Researcher: The target is a zincin-like metallopeptidase toxin domain-containing protein from Bacilli: MGVPVKVDKKEKILKGGYEAAFDYGNGQIFIKKNPTVVNLYHEGYHAEQWLDIGKDAYMKLSRLDREEYVFEQIMKNKHLFDKDSLDHSLEYIERLRMNLK

The starting design is a 93-residue minibinder: MDRTDWIKFLVAAMQVEVEFAEQNEDDDGEFDVTILREGIISLTVNVDGKKVTIIVQLEDGKFKLLSIRPDVNTPEAKEIAEKLAELLKKKMQ

Computed backbone of the complex, before any changes:
């Protein structure tokens, strides 16, 4: 099936400072208002992997596996992003690597 | 399709939905994008209480209208499809 995209217009879905999210159980993207370019690509890469390998295979991946895939795609396509976005992506994956095993 | 072109298409579709949501902040759920597969999106728009679903494909840098739901080819649905294609082209430039 497809990946629906929902904009959190009233800031009721994305809490705790989250800018975007991918619900891997339902294959759904949530995005805040005024998202950054890297926010959109990040969730897009999650959706790509979900659609490519399917729900069952995607859910068998660990959270770190999923986020590593996205990071790899961003780094393979650095020309799409500014330095701040690349730094943000690196900080995010480094934090996950330290907190998840 | 090139993976870079597909991802740009995805992002363009999301940007259009975000812009619509920002311009229609008091309107809930009236413009929804669904990513169906590589190069294909579905757009659902609510017109006068009726849902119109439009499926658009990006192929070789060109946009194709694949279907309009309900199966009635109305001037309104056609106009919406053409406007969406135009907005997506602008976002991908």
């Amino acid at each position: 099936m497809g990946v629906p995209v929902k904009v959190d217009k009233k800031e009721k879905i994305l809490k705790g400072g989250y800018e975007a999210a991918f619900d891997y159980g339902n294959g759904q993207i949530f995005i805040k208002k005024n998202p950054t370019v890297v926010n959109l690509y990040h969730e897009g890469y999650h959706a790509e992997q979900w659609l490519d390998i399917g729900k069952d295979a995607y859910m068998k991946l660990s959270r770190l596996d999923r986020e590593e895939y996205v990071f790899e795609q961003i780094m393979k396509n650095k020309h799409l992003f500014d330095k701040d976005s690349l730094d943000h992506s690196l900080e995010y994956i480094e934090r996950l690597r330290m907190n998840l095993k | 399709m090139d993976r870079t072109d597909w991802i740009k298409f995805l992002v363009a579709a999301m940007q259009v939905e975000v812009e619509f949501a920002e311009q229609n902040e008091d309107d809930d759920g009236e413009f929804d994008v669904t990513i169906l597969r590589e190069g294909i999106i579905s757009l659902t728009v609510n017109v006068d209480g009726k849902k119109v679903t439009i499926i658009v494909q990006l192929e070789d840098g060109k946009f194709k209208l694949l279907s309009i739901r309900p199966d009635v080819n109305t001037p309104e649905a056609k106009e919406i499809a053409e406007k969406l294609a135009e907005l997506l082209k602008k976002k991908m430039q």

Where do they meet?

Modeller: The binder's first helix lies across target V5, V7, I31, L40 and Y41, with its beginning near the acidic E48 and D52. Its first strand pairs with the target backbone at V3 and V5. All structures and binding effects here are computed, not measured.

Researcher: Is binding lower or higher after the binder substitutions R to E at position 3 and V to I at position 11?

Modeller: Lower, by prediction. Binder R3 forms salt bridges with target E48 and D52, whereas glutamate puts a like charge beside E48. Isoleucine keeps valine's contacts with target L40 and Y41, so the charge reversal is the likelier cause.

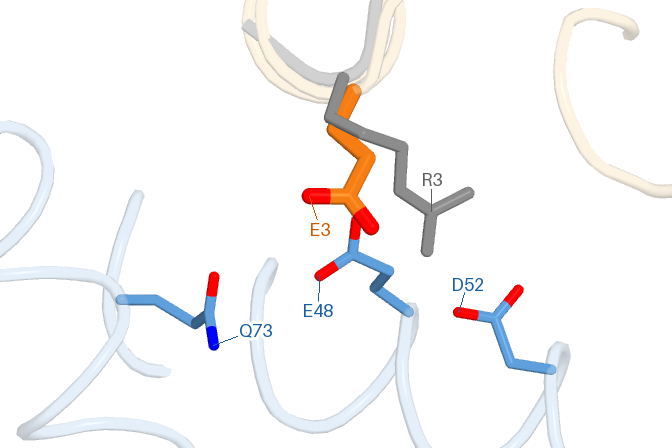
R to E at position 3 near target E48 and D52, with the old side chain gray, the new one orange and target residues blue. Dashes in these pictures mark polar contacts in a single prediction; the text goes by what most predictions agree on, which may be fewer bonds.

Researcher: Should a variant with R to M at position 3 and Q to S at position 15 bind worse than the start?

Modeller: Yes, it is predicted to be far worse. No reliable pose emerges, so its contacts are unknown. Methionine cannot form arginine's salt bridges, and serine may be too short to replace glutamine against target L40.

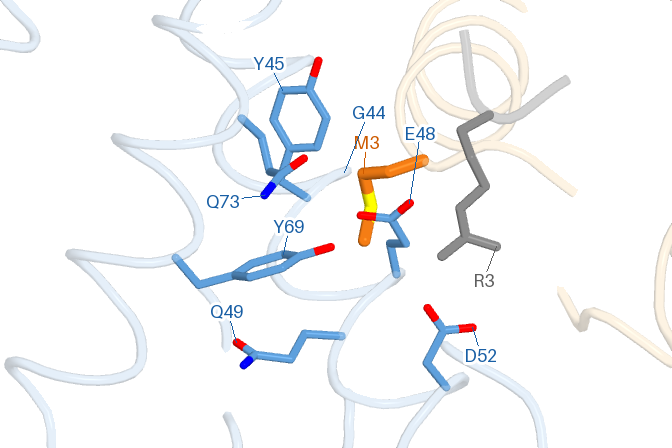
R to M at position 3, overlaid on the earlier pose, near target E48 and D52.

Researcher: Do I to M at position 7 and L to Y at position 10 improve recognition?

Modeller: Yes, predicted recognition improves greatly, and this becomes the working design. Methionine keeps isoleucine's contacts with target Y41, Y45 and E48 and adds G44. Tyrosine gives up leucine's contact with G44 and finds no consistent partner. Flexible methionine may fit the space over that glycine, but neither substitution is tested alone.

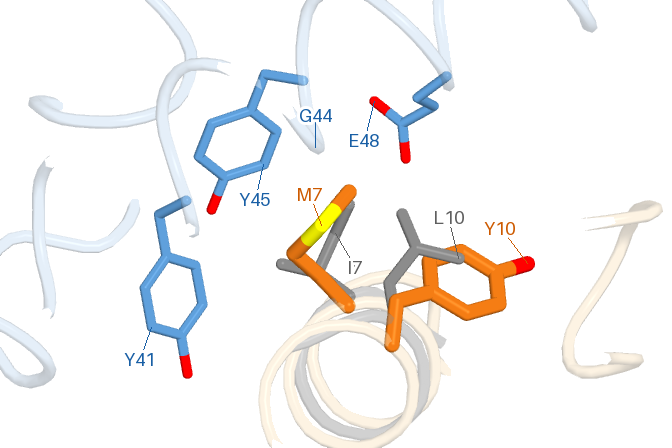
I to M at position 7 and L to Y at position 10, with target Y41, G44, Y45 and E48.

Researcher: Imagine the working design with M to A at position 7 and E to M at position 17. How would its affinity compare?

Modeller: Predicted affinity is much lower, and the binder cannot be placed reliably. Alanine probably leaves a gap where methionine meets the target helix, though replacing binder E17, which rests against target V5 and V7, may also matter.

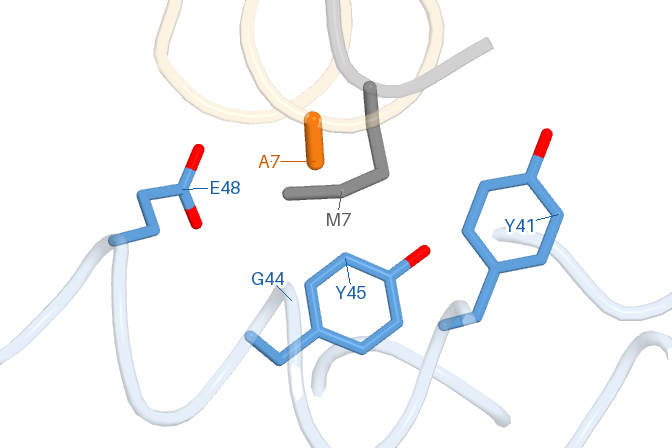
M to A at position 7, with target Y41, G44, Y45 and E48.

Researcher: Does a variant with M to F at position 7 and A to E at position 21 bind more tightly?

Modeller: No, modelled binding is weaker. Phenylalanine touches the same residues as methionine, and glutamate gains a salt bridge with target K9, but binder R3 loses its bridge to target D52. The rigid ring may fit less comfortably and disturb its neighbour.

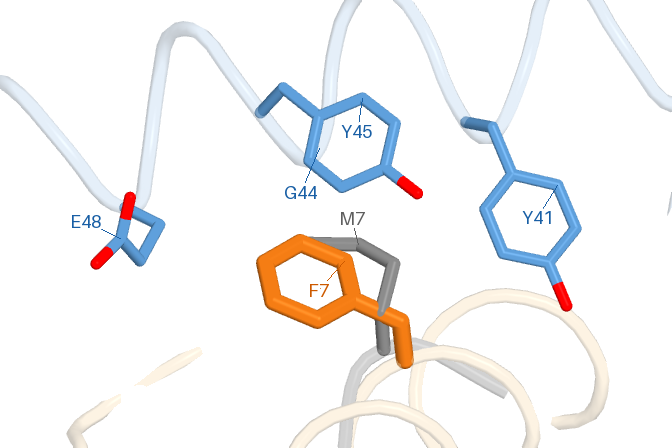
M to F at position 7, with target Y41, G44, Y45 and E48.

Researcher: After V to H at position 18 and E to K at position 22, does binding go down?

Modeller: Yes, predicted binding falls sharply. Histidine trades valine's contact with target P35 for a hydrogen bond to N34, lysine loses glutamate's contacts with target K33 and N34, and the binder shifts. Lost nonpolar packing and repulsion from K33 could both contribute.

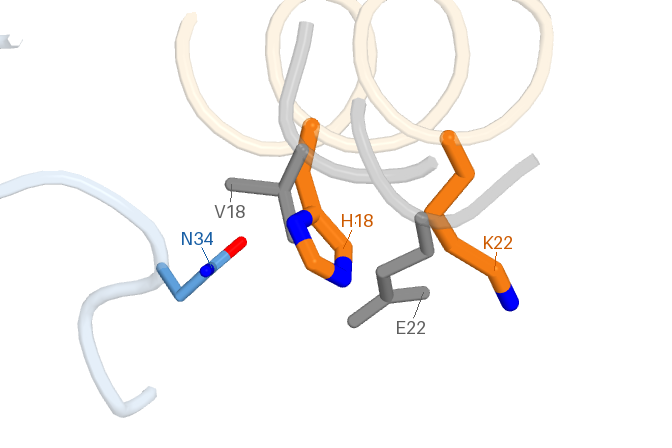
V to H at position 18 and E to K at position 22 near target N34, with the old binder overlaid on the new pose.

Researcher: Is binding lower or higher after T to E at position 34 and S to A at position 67?

Modeller: Neither; it is predicted to be essentially the same, so the working design stays. Glutamate lies against target G2, V3 and P4 as threonine does, and neither residue at binder position 67 makes a lasting contact.

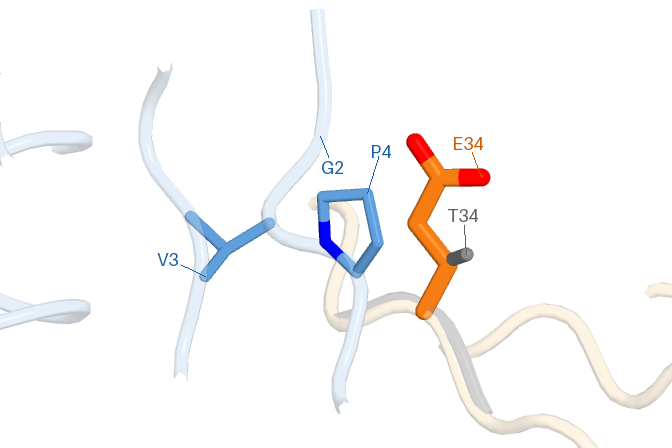
T to E at position 34, with target G2, V3 and P4.

Researcher: Should R to H at position 3 with V to Y at position 33 make binding worse?

Modeller: Yes, far worse in the prediction. Histidine hydrogen-bonds to target E48 but forms no salt bridges. Tyrosine touches target G2, losing valine's packing and backbone pairing with V5. Both the charged anchor and the strand pairing seem to suffer.

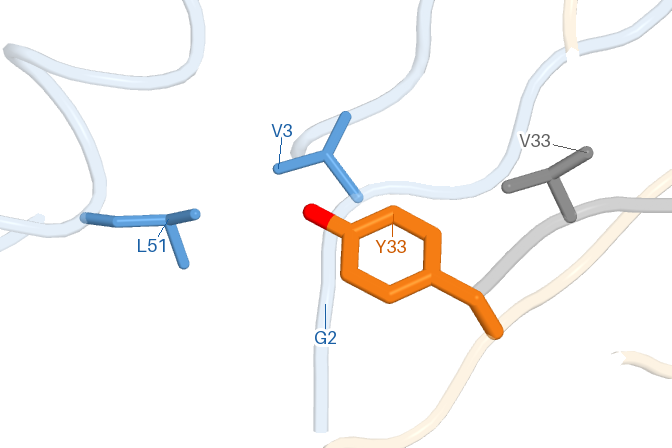
V to Y at position 33 near target G2, V3 and L51, with the old binder overlaid on the new pose.

Researcher: Do E to I at position 17 and V to L at position 33 improve recognition?

Modeller: Yes, computed recognition improves, and both join the working design. Isoleucine keeps glutamate's contact with target V7, though not V5, while leucine preserves the packing and backbone pairing with V5. Binder W6, K8 and Y10 gain contacts with target M1, L80 and G2 respectively, and contacts with target K33 are lost. Branched nonpolar side chains plausibly suit this valine-rich strand, but the credit cannot be divided.

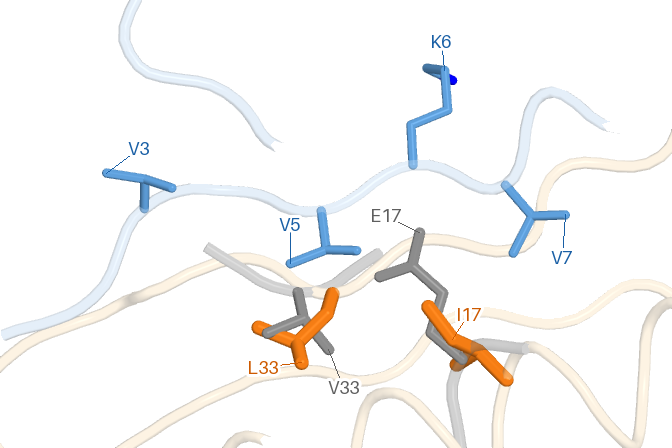
E to I at position 17 and V to L at position 33, with target V3, V5, K6 and V7.

Researcher: Suppose the working design carries V to G at position 18 and I to P at position 35. How would affinity compare?

Modeller: Lower affinity is expected. Valine sits against target I31 and P35, whereas glycine only grazes that region and tends to destabilize helices. Proline meets target M1 instead of G2 and V3, and its missing backbone NH may suit a strand poorly.

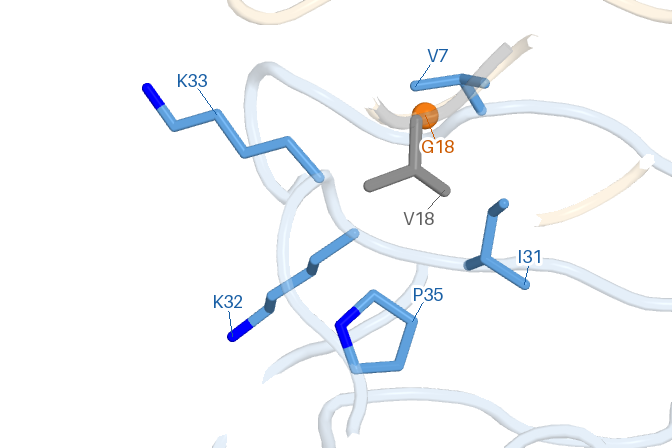
V to G at position 18, with target V7, I31, K33 and P35.

Researcher: Does a variant with D to T at position 32 and I to P at position 35 bind more tightly?

Modeller: No, predicted binding is much weaker. Threonine loses aspartate's salt bridge with target K6 and touches G2 instead. Proline leaves target G2 and V3, only brushing M1 and L51. This suggests a displaced binder strand.

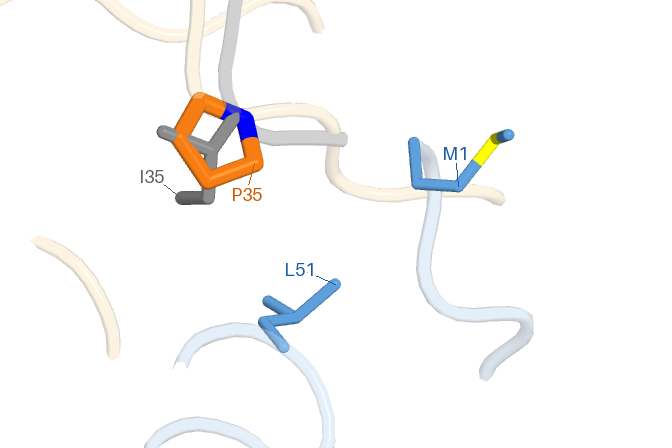
I to P at position 35 near target M1 and L51, with the old binder overlaid on the new pose.

Researcher: After R to N at position 3 and A to V at position 21, does binding drop?

Modeller: Yes, modelled binding drops steeply. Neutral asparagine loses arginine's hold on target E48 and D52. Valine still touches target V7 and K9 but lacks alanine's backbone hydrogen bond to K9, and binder F31 unpairs from target V7. Either substitution could be responsible.

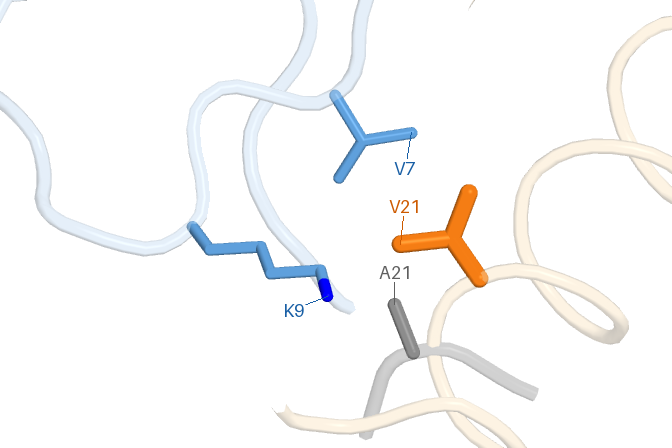
A to V at position 21, with target V7 and K9.

Researcher: Is binding lower or higher after I to V at position 17 and L to F at position 33?

Modeller: Much lower, by prediction. Valine still meets target V7 and phenylalanine still pairs with V5, so the local contacts do not explain it. Binder W6 and Y10 lose contacts with target M1, G2 and V3, perhaps because the larger ring rearranges nearby packing.

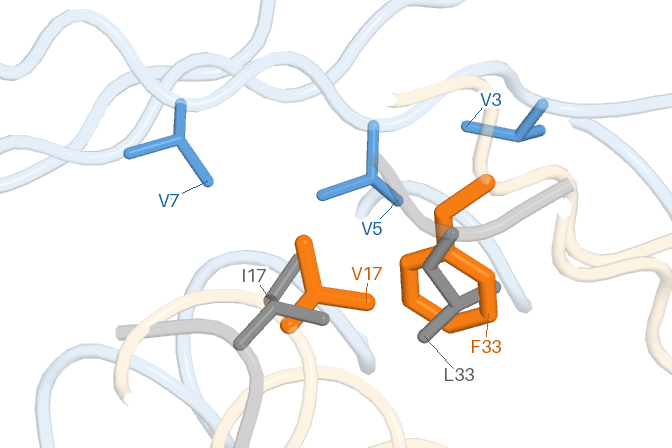
I to V at position 17 and L to F at position 33, with target V3, V5 and V7.

Researcher: Should a variant with M to W at position 14 and A to I at position 21 bind worse?

Modeller: Yes, far worse binding is expected. Tryptophan keeps methionine's contacts with target V5, I31 and L40 and reaches further, but isoleucine loses alanine's with V7 and K9. The binder moves, and its R3 no longer bridges to target E48. The added bulk probably prevents proper seating.

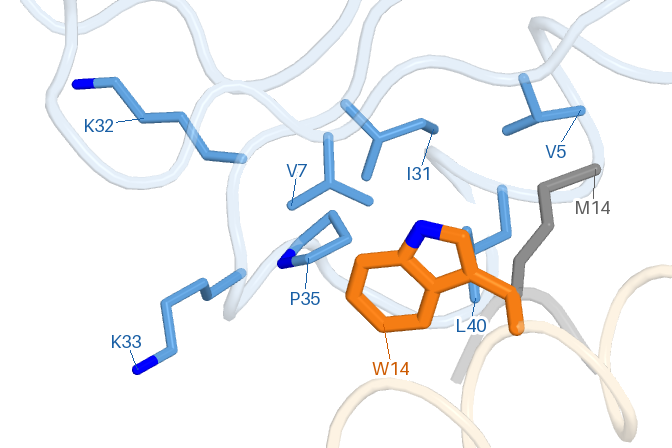
M to W at position 14, with target V5, V7, I31, P35 and L40.

Researcher: Do D to Y at position 32 and I to W at position 35 improve recognition?

Modeller: No, predicted recognition worsens greatly. Tyrosine still touches target K6 but cannot form aspartate's salt bridge, and tryptophan meets target L51 in place of G2 and V3. Lost charge and excess size may both count.

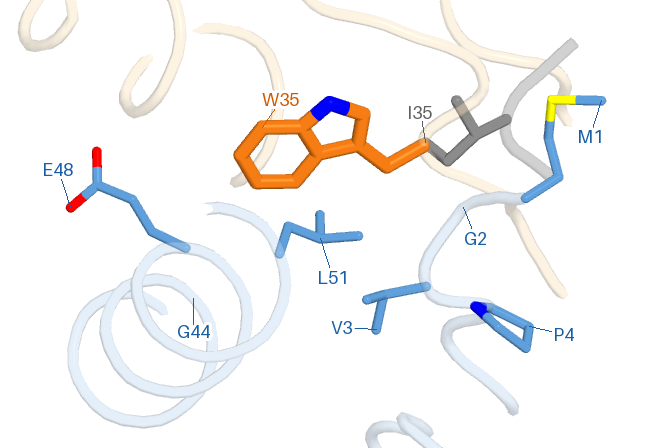
I to W at position 35, with target G2, V3 and L51.

Researcher: Imagine R to K at position 3 with T to E at position 4. How would affinity compare?

Modeller: Computed affinity is roughly unchanged, and neither substitution is kept. Lysine only skims target E48 and D52, but its positive charge may preserve some of arginine's attraction. Position 4 switches its hydrogen bond from target N77 to H79.

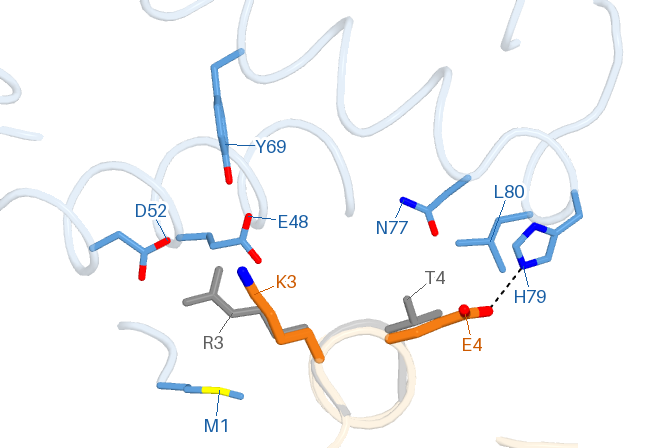
R to K at position 3 and T to E at position 4, with target E48, D52, N77 and H79.

Researcher: Does a variant with Y to M at position 10 and E to L at position 22 bind more tightly?

Modeller: No, modelled binding is far weaker. In the working design, binder Y10 lies against target G2, V5 and I29 and hydrogen-bonds to the V3 backbone; methionine reaches only G44. Leucine swaps glutamate's faint contact with target N34 for one with K33, and the binder shifts. Losing tyrosine seems the likelier cause.

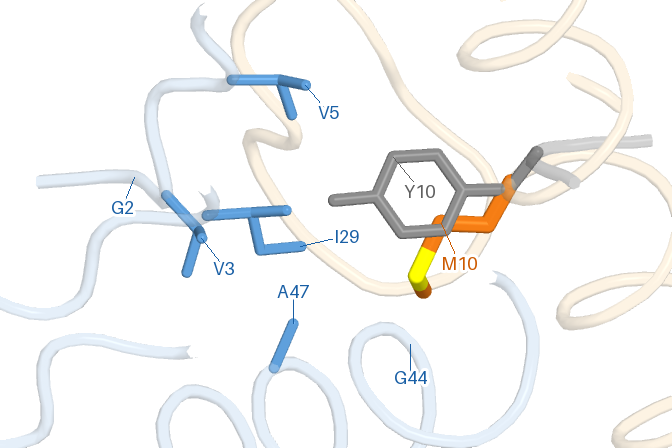
Y to M at position 10, with target G2, V3, V5, I29 and G44.

Researcher: Which design is best overall?

Modeller: The one carrying M7, Y10, I17 and L33, which has a confidently modelled interface and is predicted to bind far better than the start: MDRTDWMKFYVAAMQVIVEFAEQNEDDDGEFDLTILREGIISLTVNVDGKKVTIIVQLEDGKFKLLSIRPDVNTPEAKEIAEKLAELLKKKMQ

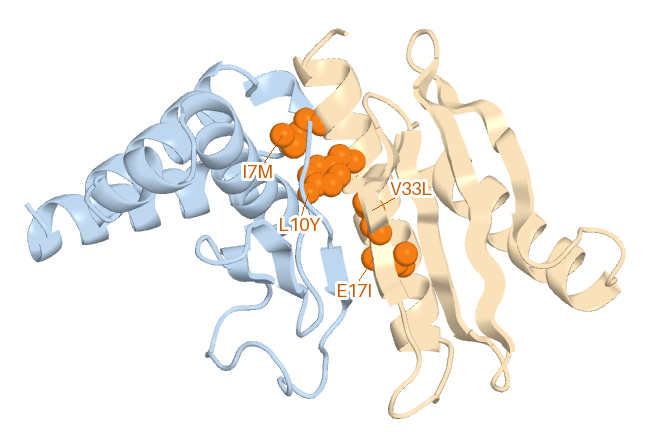
The final complex, with the target pale blue, the binder pale orange and side chains that differ from the start as orange spheres.

Researcher: What does this target want from a binder?

Modeller: The substitutions come in pairs, so preferences at single positions are inferences. On the binder's helix, the predictions favor a positive charge at position 3 facing target E48 and D52, methionine at 7 over target G44, and tyrosine at 10 by the target's N-terminal stretch. Binder V11, M14, I17 and V18 supply medium-sized nonpolar packing, followed by a small alanine at 21.

On the binder's strand, they favor backbone pairing of F31 and L33 with target V7 and V5, aspartate at 32 for target K6, and isoleucine at 35. They disfavor neutral or acidic residues at 3, glycine or histidine at 18, extra bulk at 14 and 21, aromatic rings at 7, 33 and 35, and proline at 35.